Q: A methionine sits among charged side chains on a helix of our target, a bacterial Sporulation initiation factor Spo0A C-terminal domain-containing protein. What does an antibody Fv need to bind around it?

The target: MSERTAKDAIKKIAKREGKSESEIRQEMEKAIMIGFLNKGTRNMWDNLFGVGKLPSPEEFITVLSMNVGKKKKWDKKAYF

The starting Fv: VH: QVQLQESGPGLVKPSETLSLTCTVSGFSISVYSWHWVRQAPGKGLEWLGVIAGEEITAYNTPFTSRLTISVDTSKNQFSLKLSSVTAADTAVYYCARHSLFAFDHWGQGTLVTVSS VL: EIVLTQSPDFQSVTPKEKVTITCRASQSVGSALHWYQQKPDQSPKLLIKHATELVSGIPSRFSGSGSGTDFTLTINSLEAEDAATYYCQQHRVLPFTFGQGTKLEIK

A model of the two together, with the target as the first chain:
Amino acid sequence: MSERTAKDAIKKIAKREGKSESEIRQEMEKAIMIGFLNKGTRNMWDNLFGVGKLPSPEEFITVLSMNVGKKKKWDKKAYF
Amino acid sequence: QVQLQESGPGLVKPSETLSLTCTVSGFSISVYSWHWVRQAPGKGLEWLGVIAGEEITAYNTPFTSRLTISVDTSKNQFSLKLSSVTAADTAVYYCARHSLFAFDHWGQGTLVTVSS
Amino acid sequence: EIVLTQSPDFQSVTPKEKVTITCRASQSVGSALHWYQQKPDQSPKLLIKHATELVSGIPSRFSGSGSGTDFTLTINSLEAEDAATYYCQQHRVLPFTFGQGTKLEIK
């Protein structure tokens, strides 16, 4: 999934939720920060995004969509 | 309007624990991530650590054995404890909100001096 | 750890002139680079986020550019109130780090 397609997904979520794109990005960034800092998911996070890396919302969506058939239960909760 | 205000003793003796509290108004502390940053006199800014989701923390490498950041959601506050302080810990301490991955709101800062 | 090196450390400038401050990262941070202004005895103030995004309420004479390892903060027509220390900050990897600062003074 390209970054352009990830940006389109954010736009769709914002319309669906009745929120601005900025609000959706803020909610995603909080979830990303919590997931990034969670020690229980450290290895999985590092494998998905790189060691010690903090992805943007667009990078987060892009990487997760590339791994759709391999999703873990926590990934869905952290994302939504 | 989101506001952050640091409070705590301005003078701490060497080897003791530096303890500060940041009071947040205008927004719930259970949202965003909350950070401590310090600035030694005449020096630059140094990131100390973060708390997110009330219990999830990360600390800058030099502080991992001495630093504790915690949240009290009932008071909408988060706190810093830095143990075994030396004169090198003398600095202005800032609390800051991290939103859109930038520090968009800062407290006014409080000078903490480590001296006998 | 990502080291951010600013240039210059200090610059004495004349009002209405263009000022350029650079920040070089020891490894790529993409666009995860922010600029702050700090006046004497004040807290830092966010100016530019994500390398190029001007924060609401910041005068349009401020702009940011760059990506990867090389970033620039520009003040297109310096005003007296712009005398301050400027910091870049990266959020790509922990620990978050700041540049050493660039102090601007008015001649």
């Amino acid at each position: 999934m390209s970054e352009r397609t990830a940006k389109d997904a954010i736009k769709k979520i914002a319309k669906r939720e009745g929120k601005s794109e900025s609000e959706i990005r803020q909610e995603m960034e909080k979830a990303i920060m919590i997931g990034f800092l969670n020690k229980g998911t450290r290895n999985m996070w590092d494998n998905l995004f790189g060691v010690g890396k903090l992805p943007s919302p667009e990078e987060f969506i892009t990487v997760l969509s590339m791994n759709v058939g391999k999703k873990k239960k926590w990934d869905k909760k952290a994302y939504f | 309007q989101v506001q952050l205000q640091e409070s705590g003793p301005g003078l701490v003796k060497p080897s003791e624990t530096l303890s500060l509290t940041c009071t947040v108004s205008g927004f719930s502390i259970s949202v965003y991530s909350w950070h401590w940053v310090r600035q030694a006199p005449g020096k630059g800014l140094e990131w100390l650590g973060v708390i997110a989701g009330e219990e999830i923390t990360a600390y800058n490498t030099p502080f991992t054995s001495r630093l504790t950041i915690s949240v009290d959601t009932s008071k909408n506050q988060f706190s810093l404890k830095l143990s075994s302080v030396t004169a090198a810990d003398t600095a202005v301490y800032y609390c800051a909100r991290h939103s859109l991955f930038a520090f968009d709101h800062w407290g006014q800062g409080t000078l903490v001096t480590v001296s006998s | 750890e990502i080291v951010l090196t600013q240039s210059p450390d200090f610059q004495s400038v004349t009002p209405k002139e263009k000022v350029t401050i650079t920040c070089r990262a020891s490894q790529s941070v993409g666009s995860a680079l922010h600029w702050y202004q700090q006046k004497p005895d004040q807290s830092p103030k966010l100016l530019i986020k994500h390398a190029t995004e001007l924060v609401s309420g910041i005068p349009s004479r401020f702009s940011g550019s760059g990506s990867g390892t090389d970033f620039t903060l520009t003040i297109n027509s310096l005003e007296a109130e712009d005398a301050a220390t400027y910091y870049c900050q990266q959020h790509r990897v922990l620990p978050f780090t700041f540049g050493q600062g660039t102090k601007l003074e008015i001649k």

A: The Fv starts with its heavy chain (HC) loops along the helix bearing that methionine, M33, and the third loop of its light chain (LC) beside the target's G52 to L54. Binder residues carry HC or LC, unprefixed residues are the target's, and numbering is sequential along each chain. All structures and binding effects here are computed, and none has been tested experimentally.

Q: What does HC L100→D do in CDR-H3?

A: It is computed to be favorable, and this variant becomes the current lead. Leucine lies against R25, Q26 and E29. Aspartate keeps the backbone hydrogen bond to E29 and forms a salt bridge with R25, which seems to outweigh both its closeness to the acidic E29 and the loss of HC Y32's hydrogen bond to Q26.

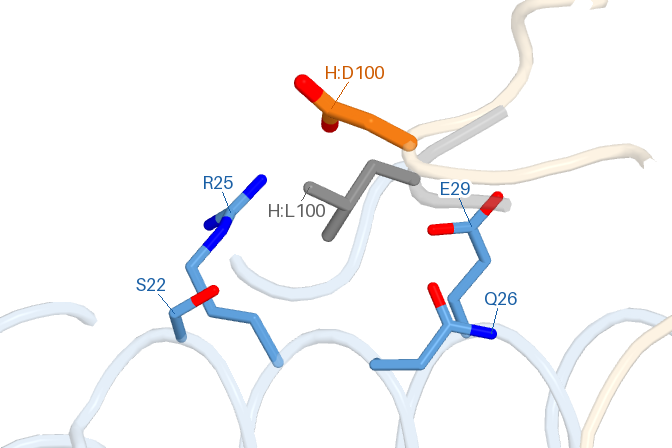
HC L100→D, with the old side chain gray, the new one orange, and target residues S22, R25, Q26 and E29 blue. In every panel, a dashed line is a polar contact in that particular model; some don't hold up in repeat predictions, and the text doesn't count them.

Q: And changing its neighbors, HC S99→H and HC F101→M?

A: The pair is computed to be favorable, so both carry forward. Histidine hydrogen-bonds to Q26 as serine does, and adds packing against it. Methionine keeps phenylalanine's contacts with E29 and L54 but trades M33 for S56. This comparison cannot divide the credit.

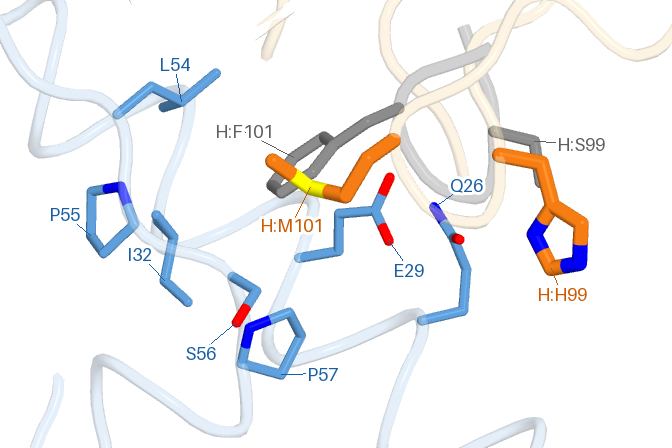
HC S99→H and HC F101→M near target Q26, E29, L54 and S56.

Q: What about HC A52→D in CDR-H2 with LC R92→E in CDR-L3?

A: That is computed to be unfavorable, and the current lead stays. Aspartate gains packing on I34 and L37. Glutamate pairs with K53, but gives up arginine's salt bridge to E59 and faces it with a like charge. That repulsion could be the cost, as could placing a charged aspartate against hydrophobic residues.

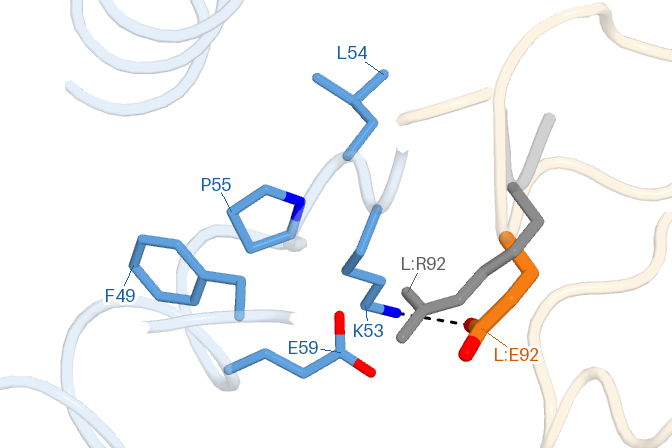
LC R92→E beside target K53, L54 and E59.

Q: How do HC V31→A in CDR-H1 and LC F96→I in CDR-L3 fare?

A: They are computed to be strongly unfavorable. Alanine retains the backbone hydrogen bond to Q26, whereas isoleucine loses phenylalanine's packing on L54 and finds no stable partner. The missing ring is the likelier cause, though neither change is isolated.

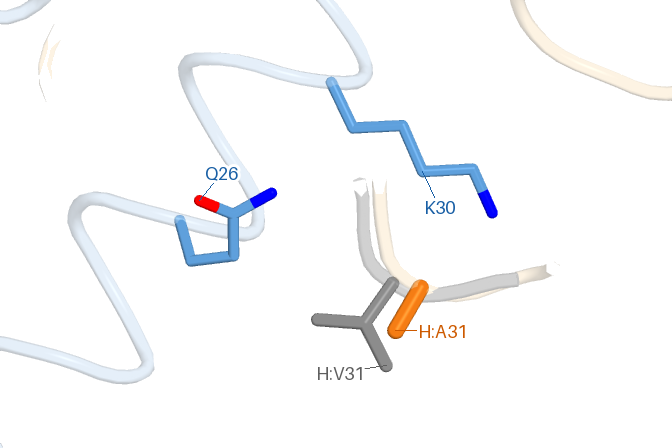
HC V31→A with target Q26 and K30.

Q: Suppose HC A58→G, HC H98→Q and LC R92→S come together?

A: The computed effect is neutral, so none is kept. Glycine nearly lets go of L37, and serine loses arginine's side-chain contacts while keeping the backbone bond to L54. Glutamine engages E29 and M33, which histidine only grazes. Gains and losses may cancel.

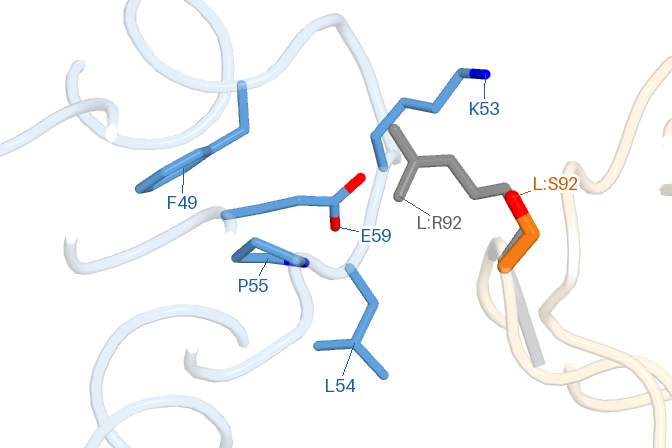
LC R92→S near target K53, L54 and E59.

Q: What of HC H35→Q, HC V50→F and HC H99→N, one in each heavy-chain loop?

A: This variant is computed to be strongly unfavorable. In the current lead, HC H35 and HC V50 just brush M33 and L37 respectively, while HC H99 packs and hydrogen-bonds with Q26. The variant cannot be placed reliably on the target, so there are no new contacts to explain the result.

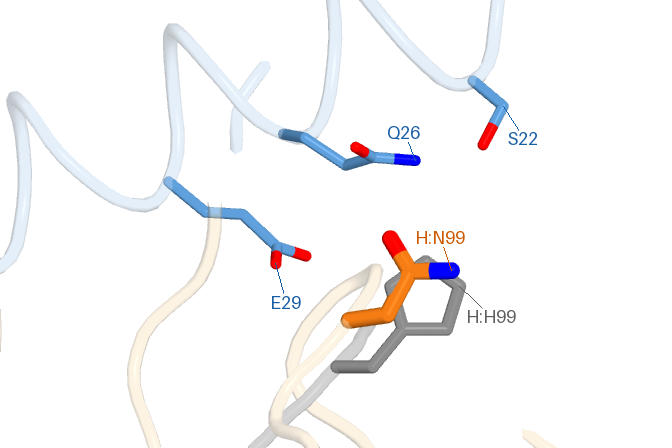
HC H99→N with target S22, Q26 and E29.

Q: And HC Y32→H with HC M101→Y?

A: Together they are computed to be neutral, leaving the current lead in place. Either ring at HC 32 rests on Q26. HC Y101 reaches P55 and P57 and hydrogen-bonds to the P55 backbone, but the salt bridge from HC D100 to R25 disappears, perhaps offsetting that gain.

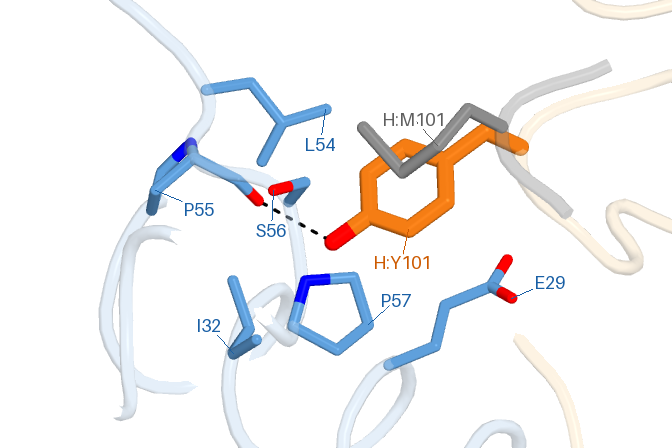
HC M101→Y beside target E29, L54, P55 and P57.

Q: What happens with HC D100→E and LC F96→L?

A: The result is computed to be strongly unfavorable. Glutamate keeps the charge yet loses the R25 salt bridge, and leucine stays hydrophobic yet loses L54. Length and shape appear to matter beyond chemical class, although either change could dominate.

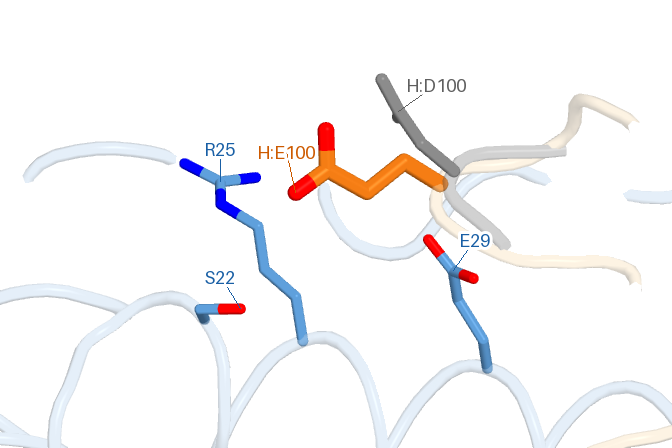
HC D100→E near target S22, R25 and E29.

Q: What if HC D100→L is made alone?

A: Restoring leucine is computed to be strongly unfavorable. The backbone bond to E29 survives, but the R25 salt bridge goes, and here leucine gains no packing in exchange. HC I56 also slips off I34, and HC M101 off S56. Aspartate stays.

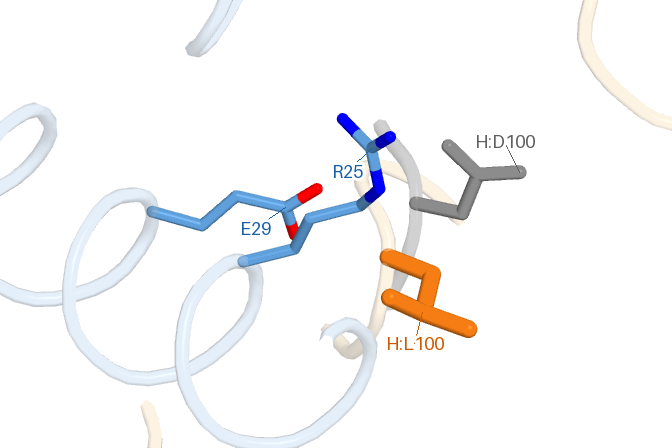
HC D100→L with target R25 and E29.

Q: How about HC V31→D together with HC M101→Y?

A: This combination is computed to be favorable and becomes the current lead. Aspartate keeps valine's backbone bond to Q26. Tyrosine retains methionine's contacts, adds packing on P55 and P57, and hydrogen-bonds to the P55 backbone. Aromatic rings suit proline surfaces, but the earlier variant with this tyrosine is neutral, so the accompanying change probably matters too.

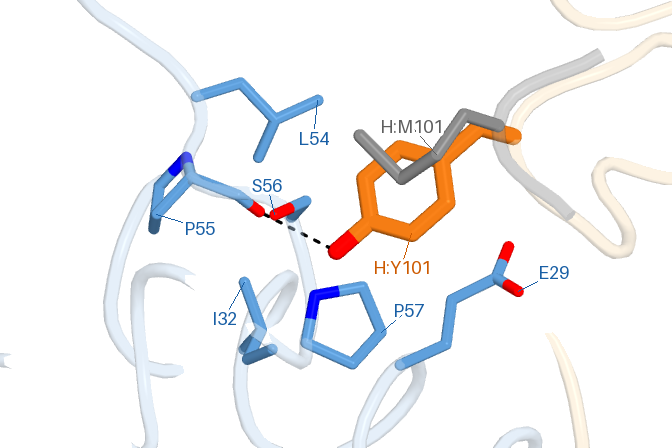
HC M101→Y among target E29, L54, P55, S56 and P57.

Q: In CDR-L3, what do LC R92→N and LC V93→W do?

A: They are computed to be strongly unfavorable. Asparagine hydrogen-bonds to K53 but loses the E59 salt bridge, while tryptophan touches the same G52 and K53 as valine. The neutral variant containing LC S92 also lacks that bridge, so the contacts leave such a large drop unexplained.

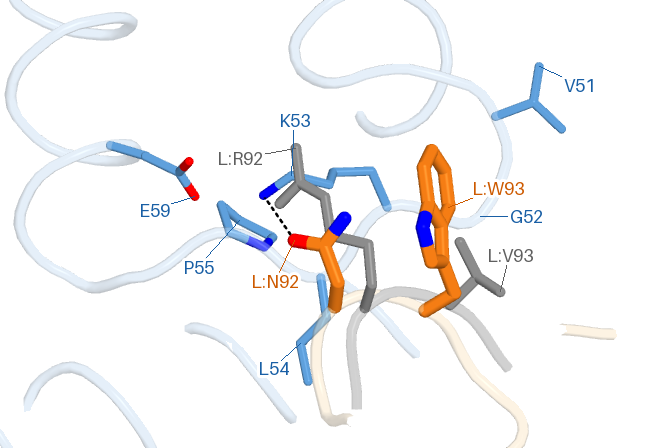
LC R92→N and LC V93→W beside target G52, K53, L54 and E59.

Q: And HC H99→S by itself?

A: Serine is computed to be unfavorable. It hydrogen-bonds to Q26, whereas histidine in the current lead packs against that residue. This suggests that covering Q26 with a ring is worth more than a small side chain's hydrogen bond.

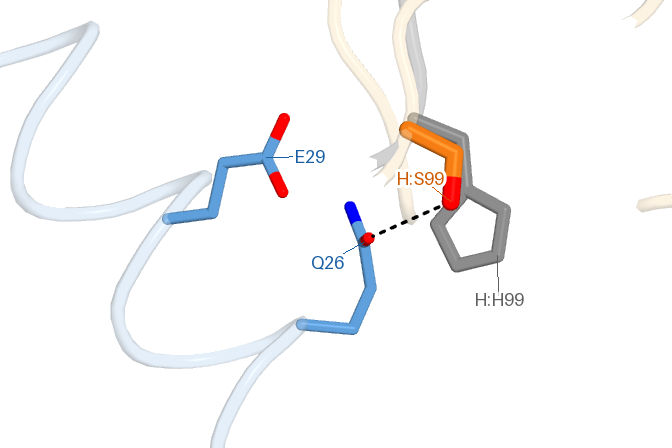
HC H99→S near target Q26 and E29.

Q: What comes of HC D100→R with LC R92→L?

A: The pair is computed to be unfavorable. HC R100 forms a salt bridge with E29 but lies against the positive R25, and HC Y101 loses its E29 hydrogen bond and P57 packing. LC L92 keeps only the backbone bond to L54. Either site could be responsible.

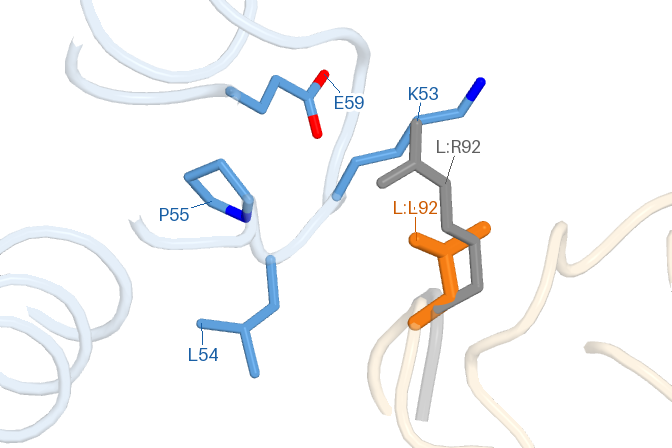
LC R92→L with target K53, L54, P55 and E59.

Q: How does the Fv respond to HC I56→N, HC H98→M and HC H99→Y?

A: These changes are computed to be favorable, and all three enter the current lead. In CDR-H2, asparagine still packs against L37 and adds a hydrogen bond to the I34 backbone. In CDR-H3, the flexible methionine extends histidine's M33 contact to E29, and tyrosine keeps a ring on Q26. The benefit belongs to the set.

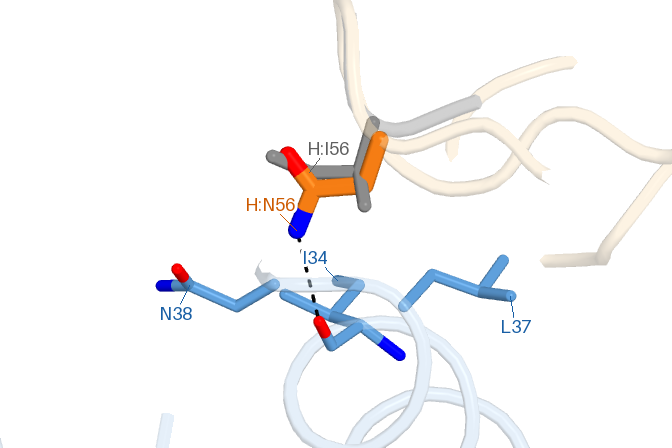
HC I56→N beside target I34, L37 and N38.

Q: What about HC Y99→Q and HC D100→K?

A: That variant is computed to be unfavorable. Glutamine hardly reaches Q26, and lysine exchanges the R25 salt bridge for a hydrogen bond to S22. HC S33 and HC M98 also lose their packing on M33, so the disturbance seems to spread beyond the changed positions.

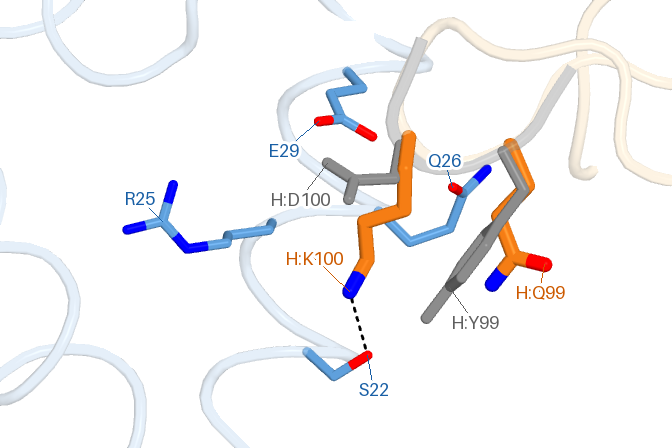
HC Y99→Q and HC D100→K near target S22, R25, Q26 and E29.

Q: What is the effect of HC Y101→N alone?

A: It is computed to be unfavorable. Asparagine keeps the backbone bond to E29 but loses the packing on E29, L54, P55 and P57, along with the hydrogen bond to P55. HC M98 loses its packing too. A short polar side chain apparently cannot span this surface.

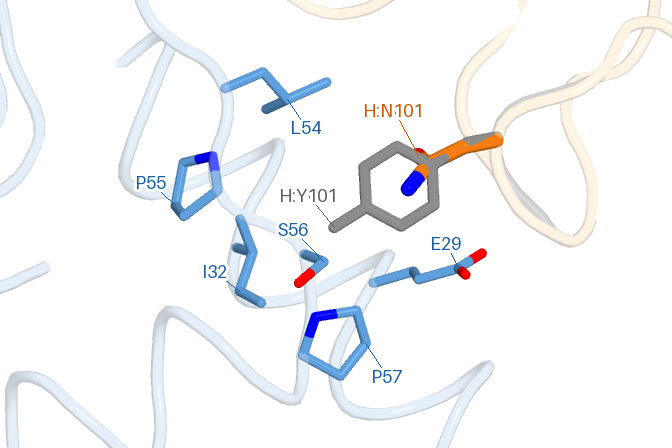
HC Y101→N with target E29, L54, P55 and P57.

Q: And HC N56→I, HC M98→G and HC D100→A?

A: Together they are computed to be strongly unfavorable. Isoleucine replaces the hydrogen bond to I34 with packing, glycine gives up E29 and M33, and alanine cannot pair with R25. HC S33 and HC A52 also leave M33, although HC Y101 now reaches it. Several of these losses plausibly add up.

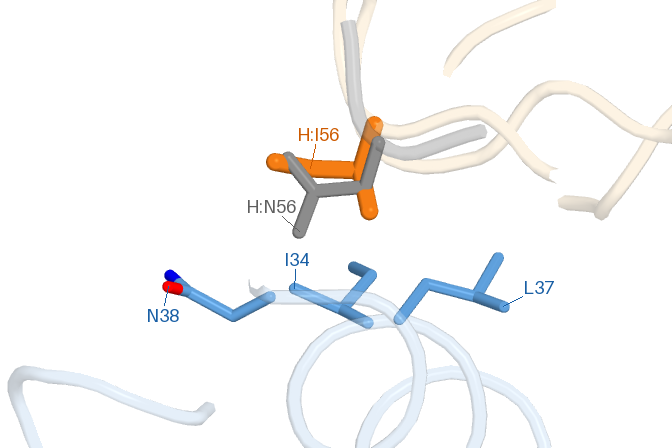
HC N56→I near target I34, L37 and N38.

Q: What does HC D100→L do in the current lead?

A: Here it is computed to be neutral, and aspartate is retained. The R25 salt bridge is lost, but leucine packs against R25 and Q26, while HC D31 gains a salt bridge to K30. Those gains may compensate. The same change is strongly unfavorable in an earlier lead, so its cost depends on the surrounding residues.

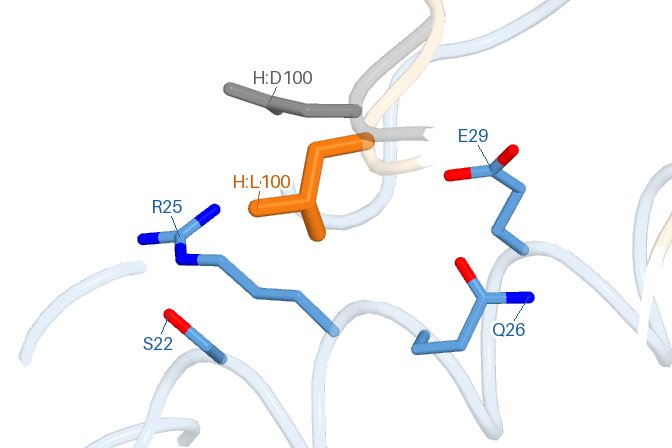
HC D100→L among target S22, R25, Q26 and E29.

Q: Which design comes out best overall?

A: The one carrying HC V31→D, HC I56→N, HC H98→M, HC S99→Y, HC L100→D and HC F101→Y, with the light chain unchanged. Its predicted binding is far more favorable than that of the start, and its interface is modeled with confidence.

Its sequence: VH: QVQLQESGPGLVKPSETLSLTCTVSGFSISDYSWHWVRQAPGKGLEWLGVIAGEENTAYNTPFTSRLTISVDTSKNQFSLKLSSVTAADTAVYYCARMYDYAFDHWGQGTLVTVSS VL: EIVLTQSPDFQSVTPKEKVTITCRASQSVGSALHWYQQKPDQSPKLLIKHATELVSGIPSRFSGSGSGTDFTLTINSLEAEDAATYYCQQHRVLPFTFGQGTKLEIK

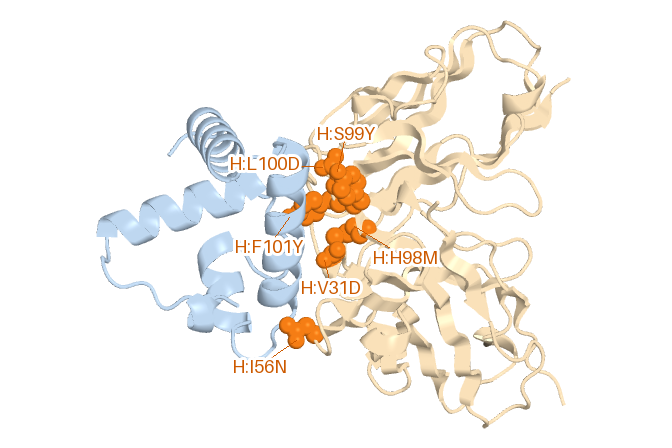
The whole final complex, with the target pale blue, the binder pale orange, and side chains that differ from the start as orange spheres.

Q: So what does this target want from a binder?

A: The predictions favor a CDR-H3 with a ring at HC 99 against Q26, and a large side chain at HC 101, such as tyrosine, spanning E29 and the stretch from L54 to P57. At HC 100 they favor aspartate facing R25, though leucine matches it in the best design. These positions have support from single changes.

Evidence from combinations supports methionine at HC 98 against E29 and M33, asparagine at HC 56 by I34 and L37, and aspartate at HC 31. It also favors keeping LC F96 on L54, LC V93, and LC R92 paired with E59, although one neutral variant does without that arginine.

The predictions disfavor small polar residues at HC 99 or HC 101. With less certainty about the individual cause, they also disfavor positive charge at HC 100, glycine at HC 98, tryptophan at LC 93, and aliphatic replacements for the ring at LC 96.